# A minibinder against cytidine deaminase

This site on cytidine deaminase asks a helical binder to match a surface made mostly of loops. Exposed backbone groups need hydrogen-bond partners if they are to give up water, aromatic rings and cysteines offer nonpolar surface, and a pair of neighboring lysines presents both positive charge and long hydrocarbon stems.

Target sequence: MDKRELMIVAEKAKEMAYAPYSNFKVGAALLAKDGVVFTGCNVENASYGATCCAERVAIFKAVSDGYKDFEAIAISGGKKFTYPCGICRQVLVEFNPDMRVIIGESNGELKEYKASELLPEFFGPKELK

Starting binder, 63 residues: MTEEEREIYRRLLREFGVHQDDPIIATYPVMHILEQKHDNGEITEEEFDRLMDIANKANAEYF

Co-folded model of the target and the binder:
Amino acid sequence: MDKRELMIVAEKAKEMAYAPYSNFKVGAALLAKDGVVFTGCNVENASYGATCCAERVAIFKAVSDGYKDFEAIAISGGKKFTYPCGICRQVLVEFNPDMRVIIGESNGELKEYKASELLPEFFGPKELK
Amino acid sequence: MTEEEREIYRRLLREFGVHQDDPIIATYPVMHILEQKHDNGEITEEEFDRLMDIANKANAEYF
């Protein structure tokens, strides 16, 4: 699945978001190494610490189904590029510092990063060996 | 974020009435309001790009 197809999946996933507090919906599409795709959307809570970003929803679903090897994640937010937050950046690098992170704008423009590029001084599994 | 960008972001929070109690969610209300202002013609495309970039940088600093 190419990055544009993955972004279309993320855009559809955004529609399910529960965002009554921010009114800002985000969707994510996580591509596992074997071609399986997991989706996520932000699920907000009145207790802000309980809020779960779209990226984490997708990853947690995949891990709970036994998938841990991720190739790419597409993130669809508003009209402009929506970058993962600091917590989600740390979660992405935990599983694959080389994971492709794809973001887009409503005009169809895409940008792609390695997860480690978004968090250059990350704390990862190598730090705990 | 530069100190100038932090001050701009703090001003957006005050102007928009956004409380910064949870760093995960705090920037999404700002992004939503910026989109509304752009749609309404209250800010230019250049201002929208700049302010969204600042909001993304603020979002990256929250853990």

All structures and effects described here come from computation, and none from experiment. Each candidate carries one or more swaps and is compared with the parent, the best design up to that point.

## The target's lysines and the binder's second and third helices

E35Y, in the binder's second helix, is predicted to be strongly deleterious. The glutamate lies against target G78 and K79 and hydrogen-bonds to the K79 backbone. With tyrosine, the binder cannot be placed reliably, so there are no new contacts to interpret. The starting design remains the parent.

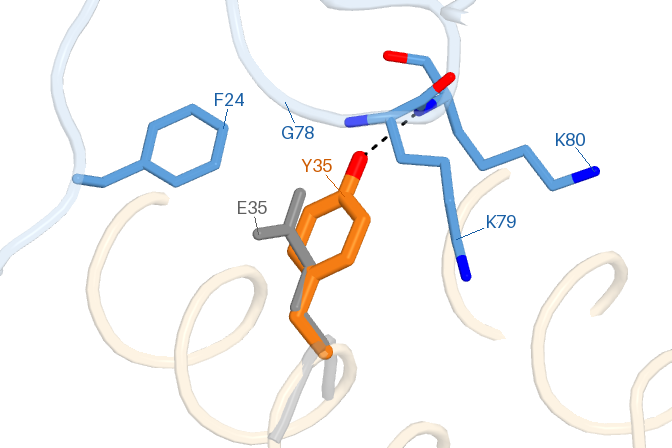
E35Y, with the old side chain in gray, the new one in orange, and target F24, G78, K79 and K80 in blue. Dashes in these pictures mark polar contacts in a single prediction; the text follows the consensus of the predictions, so the two can differ.

The candidate combining E35D with M52Y, in the third helix, is predicted to bind more tightly. The shorter aspartate keeps the hydrogen bond and packing at target K79 but no longer reaches G78, while tyrosine rests on target K80 as methionine does. Binder I25 loses target E44, and binder E45 loses its salt bridge to target K80. An aromatic ring may cover a lysine stem better than methionine can, but neither swap is tested alone. Both are carried forward.

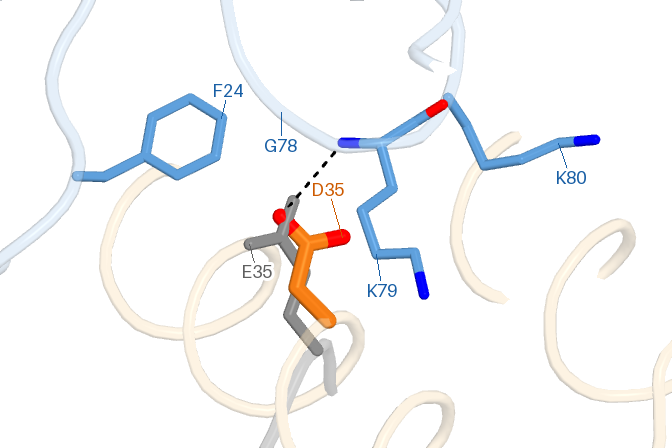
E35D beside target F24, G78, K79 and K80.

F48P is expected to give a weaker binder. The phenylalanine, in the third helix, lies across target K79 and K80, whereas proline makes no lasting contact, and a hydrogen bond from binder H38 to target K79 also goes. Proline lacks a backbone NH, so it may disturb the helix as well as remove packing. The parent keeps F48.

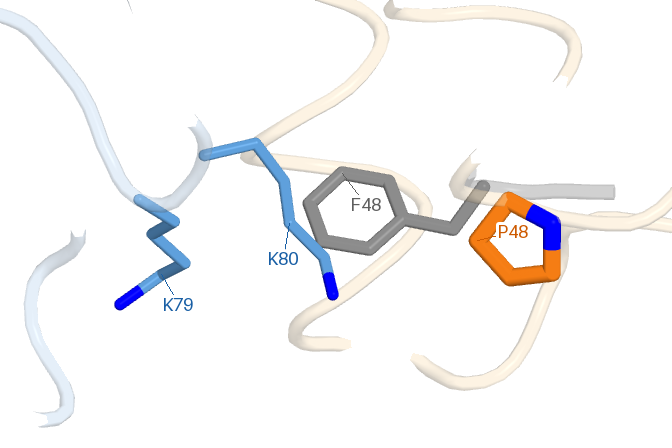
F48P beside target K79 and K80.

## The target's serine loop and the stretch from F81 to R89

P29A, in the second helix, is predicted to bind much more tightly. Alanine touches target S22 just as proline does, and the differences appear elsewhere. Binder D22 gains a hydrogen bond to target T51, binder P23 meets target Y48, and binder I24 moves from target I87 to C53. Meanwhile binder I25 leaves target Y48, and binder N59 loses its bond to the target Y83 backbone. Removing a mid-helix proline plausibly lets the helix settle into a better fit. This candidate becomes the parent.

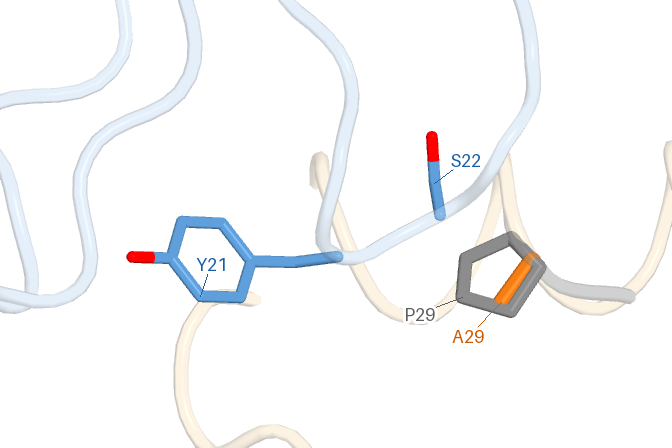
P29A beside target Y21 and S22.

N56D, in the third helix, is predicted to be deleterious. Asparagine hydrogen-bonds to the backbone of target F81 and Y83. Aspartate still touches Y83 and gains a salt bridge with target R89, but the backbone bonds disappear. A carboxylate cannot donate hydrogen bonds as an amide does, and the new charge pair apparently fails to compensate. N56 stays.

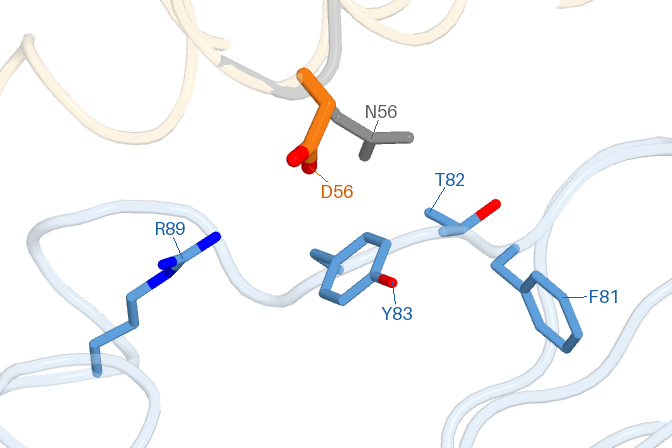
N56D among target F81, T82, Y83 and R89.

With F63S at its C-terminus, the binder is predicted to bind more tightly. Phenylalanine covers target G86 and I87, while serine sits against target C85 and hydrogen-bonds to the G86 backbone. The neighbors rearrange too: binder N59 and Y62 give up their main-chain bonds to the target's G86–I87 segment, and N59 bonds to the target C85 backbone instead. A small polar residue seems to suit the exposed backbone at the start of this target helix. S63 joins the parent.

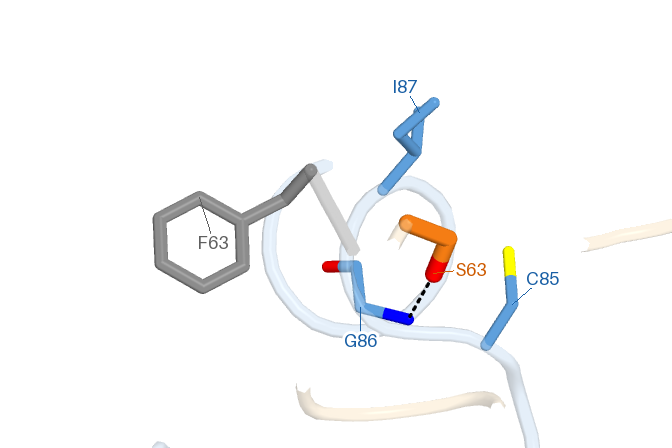
F63S near target C85, G86 and I87, with the old binder laid onto the new pose.

Pairing I24V, early in the second helix, with S63R is expected to make a weaker binder. Valine keeps the isoleucine's contacts with target C53 and C85. Arginine touches target G86 but lacks the serine's hydrogen bond and C85 contact, and binder N59 shifts its bonding from target C85 back to G86. The contacts point toward S63R, although the smaller valine could also contribute. Neither swap is kept.

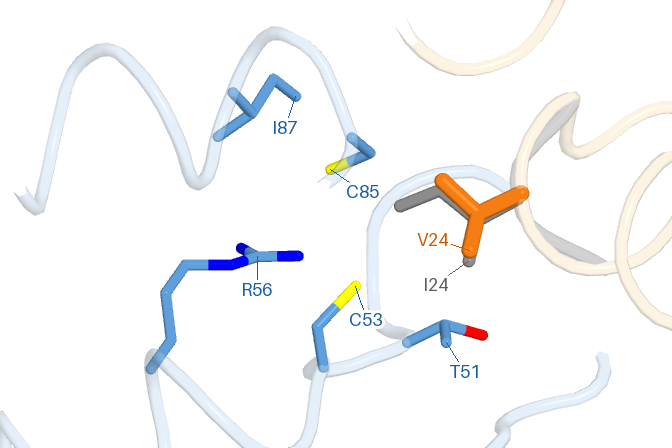
I24V among target T51, C53, R56, C85 and I87.

## Target K80 and the loop around Y48

Y52K is predicted to bind much more weakly. Lysine still lies against target K80, but it sets a positive charge beside another where the parent offers an aromatic face, a likely source of the penalty. Distant contacts also shift: binder D22 trades its hydrogen bond to target T51 for one to the G49 backbone, binder I24 leaves target C85, and binder N59 loses its bond to that cysteine's backbone. Y52 is retained.

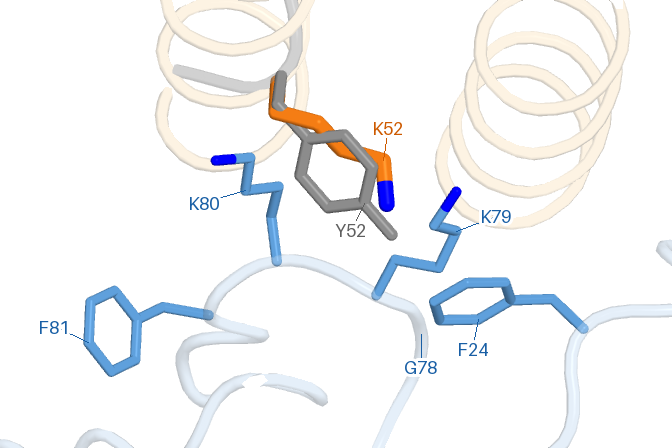
Y52K near target F24, G78, K79, K80 and F81.

D22M, in the loop before the binder's second helix, is predicted to be deleterious. Aspartate touches target Y48 and hydrogen-bonds to target T51. Methionine keeps Y48 and adds target A46 but loses the hydrogen bond, and the bond from binder N59 to target C85 goes too. Extra nonpolar contact seems a poor exchange for a polar partner here, and the parent is unchanged.

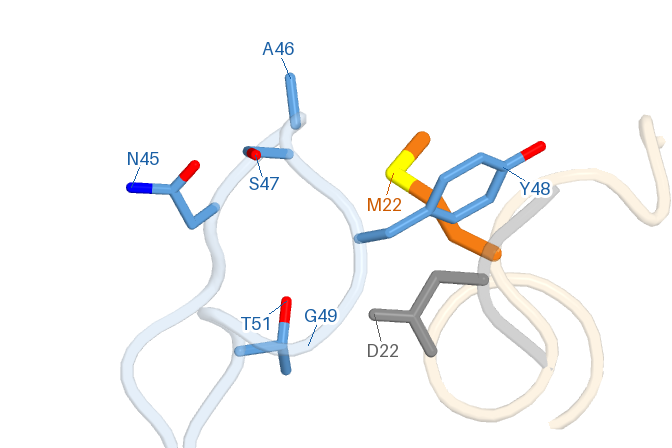
D22M beside target N45, A46, S47, Y48, G49 and T51.

## Side chains around target K79 and K80

D35Y is expected to produce a far weaker binder. Tyrosine keeps the aspartate's contacts with target K79, reaches target F24 and G78, and adds a hydrogen bond to the target K80 backbone. Binder Y52 also gains a bond to target T82, but binder H38 and F48 lose their hold on target K79. The ring may crowd its neighbors out of position, at a cost greater than its own contacts repay. D35 stays.

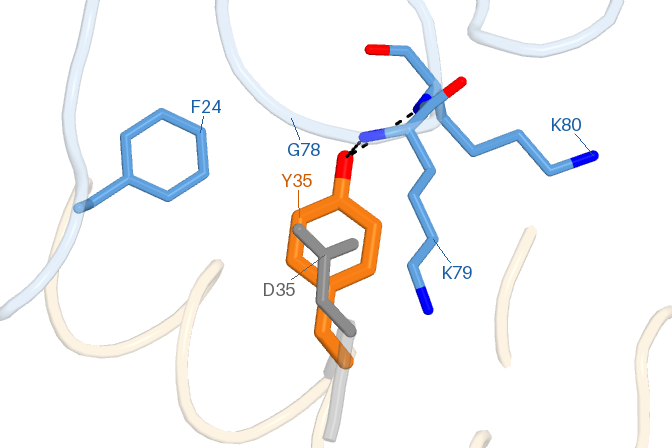
D35Y beside target F24, G78, K79 and K80.

D39E, farther along the second helix, is predicted to be neutral. Either acid forms a salt bridge with target K79, whose flexible side chain can presumably accommodate the extra methylene. The parent keeps D39.

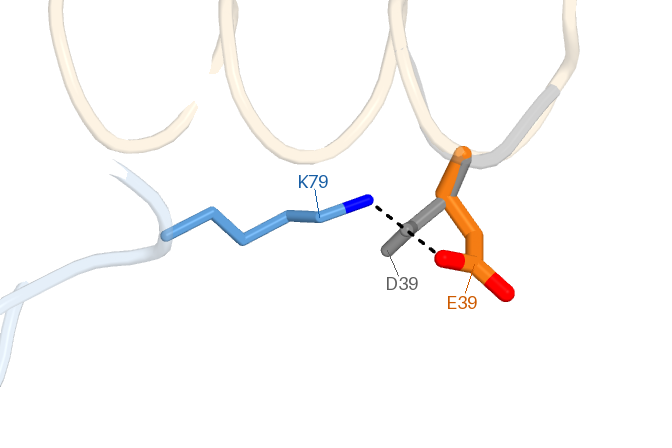
D39E beside target K79.

The candidate carrying P23K and D35Y is predicted to bind far more weakly. At the start of the second helix, lysine gives up the proline's contact with target Y48 and finds no steady replacement, and binder D22 also leaves that ring. Y35 again spreads over target F24, G78 and K79 while binder H38 and F48 lose K79. Since D35Y alone carries a large penalty, the effect of P23K is unclear. Both swaps are dropped.

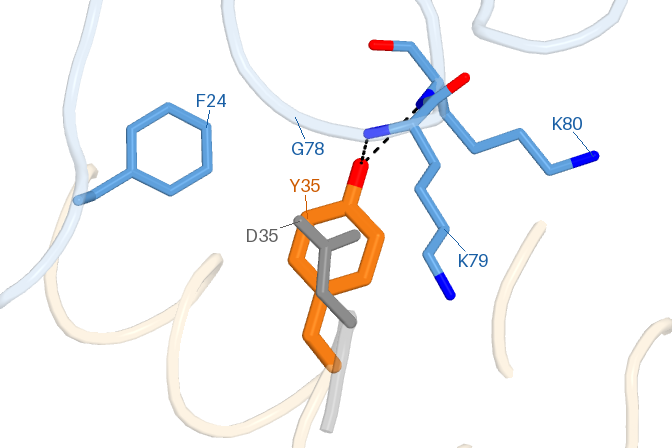
D35Y in the paired candidate, with target F24, G78, K79 and K80.

Together, D35G and D49N are predicted to be deleterious. Glycine loses the aspartate's packing and hydrogen bond at target K79, and it may also loosen the helix. In the third helix, N49 replaces a salt bridge to target K80 with a hydrogen bond. The loss at position 35 looks more serious, but this pair cannot separate the effects. The parent keeps both aspartates.

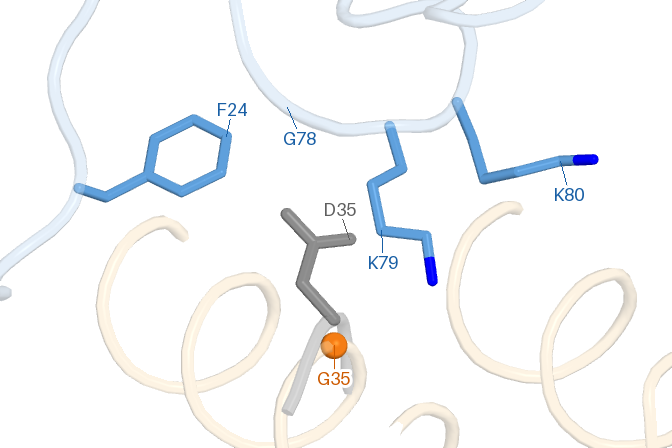
D35G near target F24, G78, K79 and K80.

F48V is predicted to bind about as tightly as the parent. Valine holds on to target K80 but not K79, while binder Y52 gains a hydrogen bond to the target K79 backbone. Binder D49 comes near the like-charged target E105, and binder N59 loses its bond to target C85. Tolerance of valine suggests that the earlier proline penalty reflects backbone distortion or complete loss of packing more than a need for the ring. The swap is not adopted.

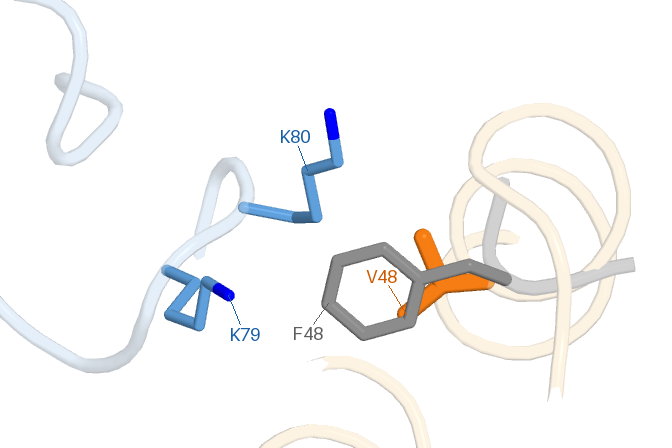
F48V beside target K79 and K80.

D49Q is predicted to be neutral. Glutamine exchanges the salt bridge with target K80 for a hydrogen bond and packing against the same lysine, apparently an even trade. D49 remains.

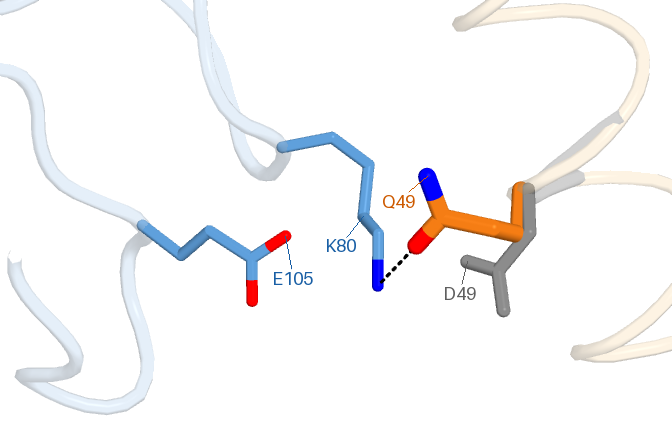
D49Q near target K80 and E105.

D49S likewise leaves predicted binding about the same. Even the short serine hydrogen-bonds to target K80 in place of the salt bridge. Taken with glutamine, this suggests that a polar partner suffices at position 49, and it points toward glycine as the costly half of the earlier pair. The parent is unchanged.

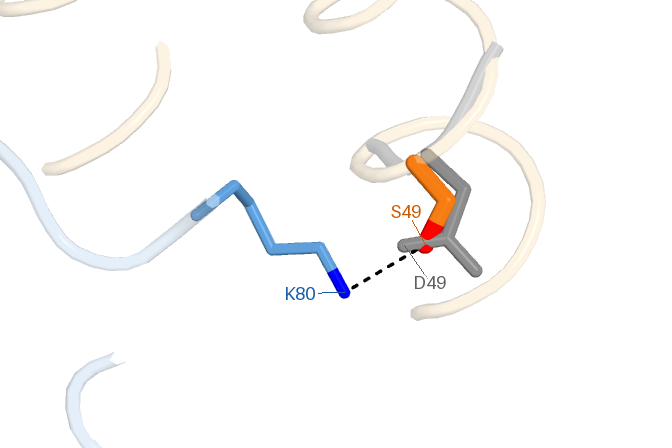
D49S beside target K80.

## The binder's C-terminal end

A60Q, late in the third helix, is expected to be neither a stronger nor a weaker binder. Alanine only grazes target C85, G86 and R89, whereas glutamine rests against R89. The added contact brings no evident gain, and A60 stays.

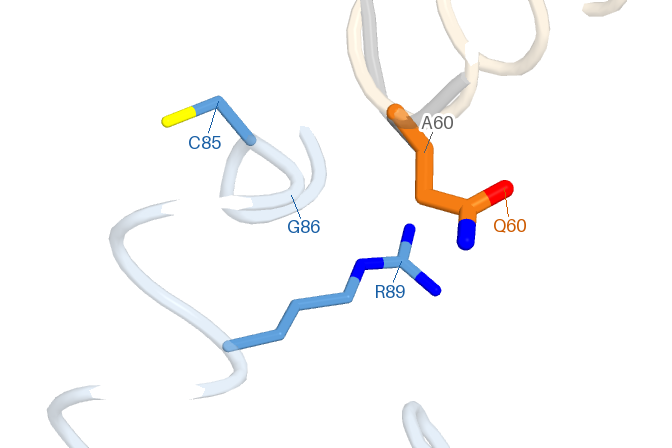
A60Q near target C85, G86 and R89.

S63V is predicted to bind more weakly. Valine touches target G86 but loses the serine's hydrogen bond there and its contact with target C85. Binder N59 and Y62 return to the main-chain bonding with the target's G86–I87 segment seen with phenylalanine. This supports the inference that a small polar side chain allows a better arrangement of the terminus. S63 is retained.

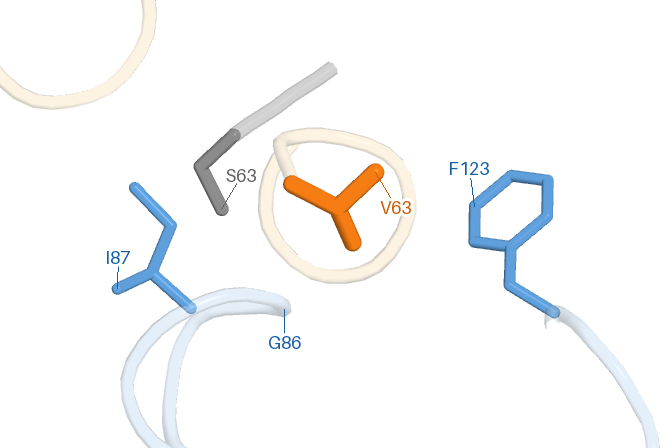
S63V near target G86, I87 and F123, with the old binder laid onto the new pose.

## The whole interface

The best design carries P29A, E35D, M52Y and F63S. It is predicted to bind much more tightly than the starting design, and its interface is modelled with confidence.

Final sequence: MTEEEREIYRRLLREFGVHQDDPIIATYAVMHILDQKHDNGEITEEEFDRLYDIANKANAEYS

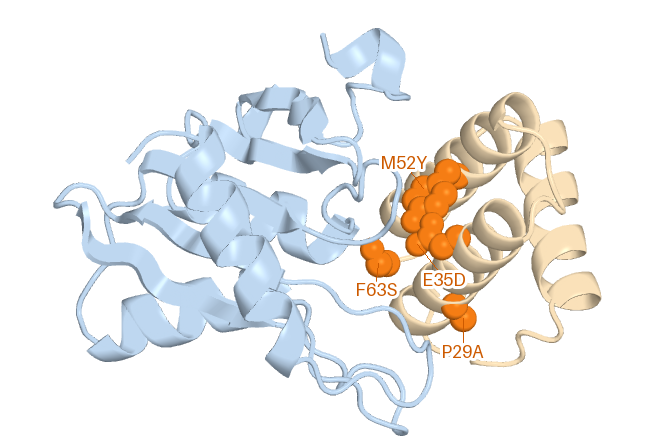
The final complex, with the target in pale blue, the binder in pale orange and the side chains that differ from the start as orange spheres.

Along the binder's second helix, the predictions favor alanine over proline at position 29, against target S22. Around it, binder I24, I25, Y28 and M31 supply nonpolar packing, and binder H32 bonds to the target N23 backbone, though none of these is varied alone. Just before the helix, a hydrogen-bonding aspartate at position 22 is preferred to methionine.

At the target's lysines, the predictions favor a short acid at binder position 35 together with tyrosine at 52. Nearby positions are more forgiving: 39 accepts either acid, 48 takes phenylalanine or valine, and 49 can be acidic or neutral and polar. Along the target backbone from F81 to G86, they favor an amide at binder position 56 and a small hydroxyl side chain at 63.

The swaps predicted to cost most are tyrosine at 35 and lysine at 52. Also disfavored are proline at 48, aspartate at 56, nonpolar residues at 63 and, on evidence from paired swaps only, glycine at 35 and arginine at 63. On this surface, the predictions reward a well-formed helix and well-matched polar groups more than added contact alone.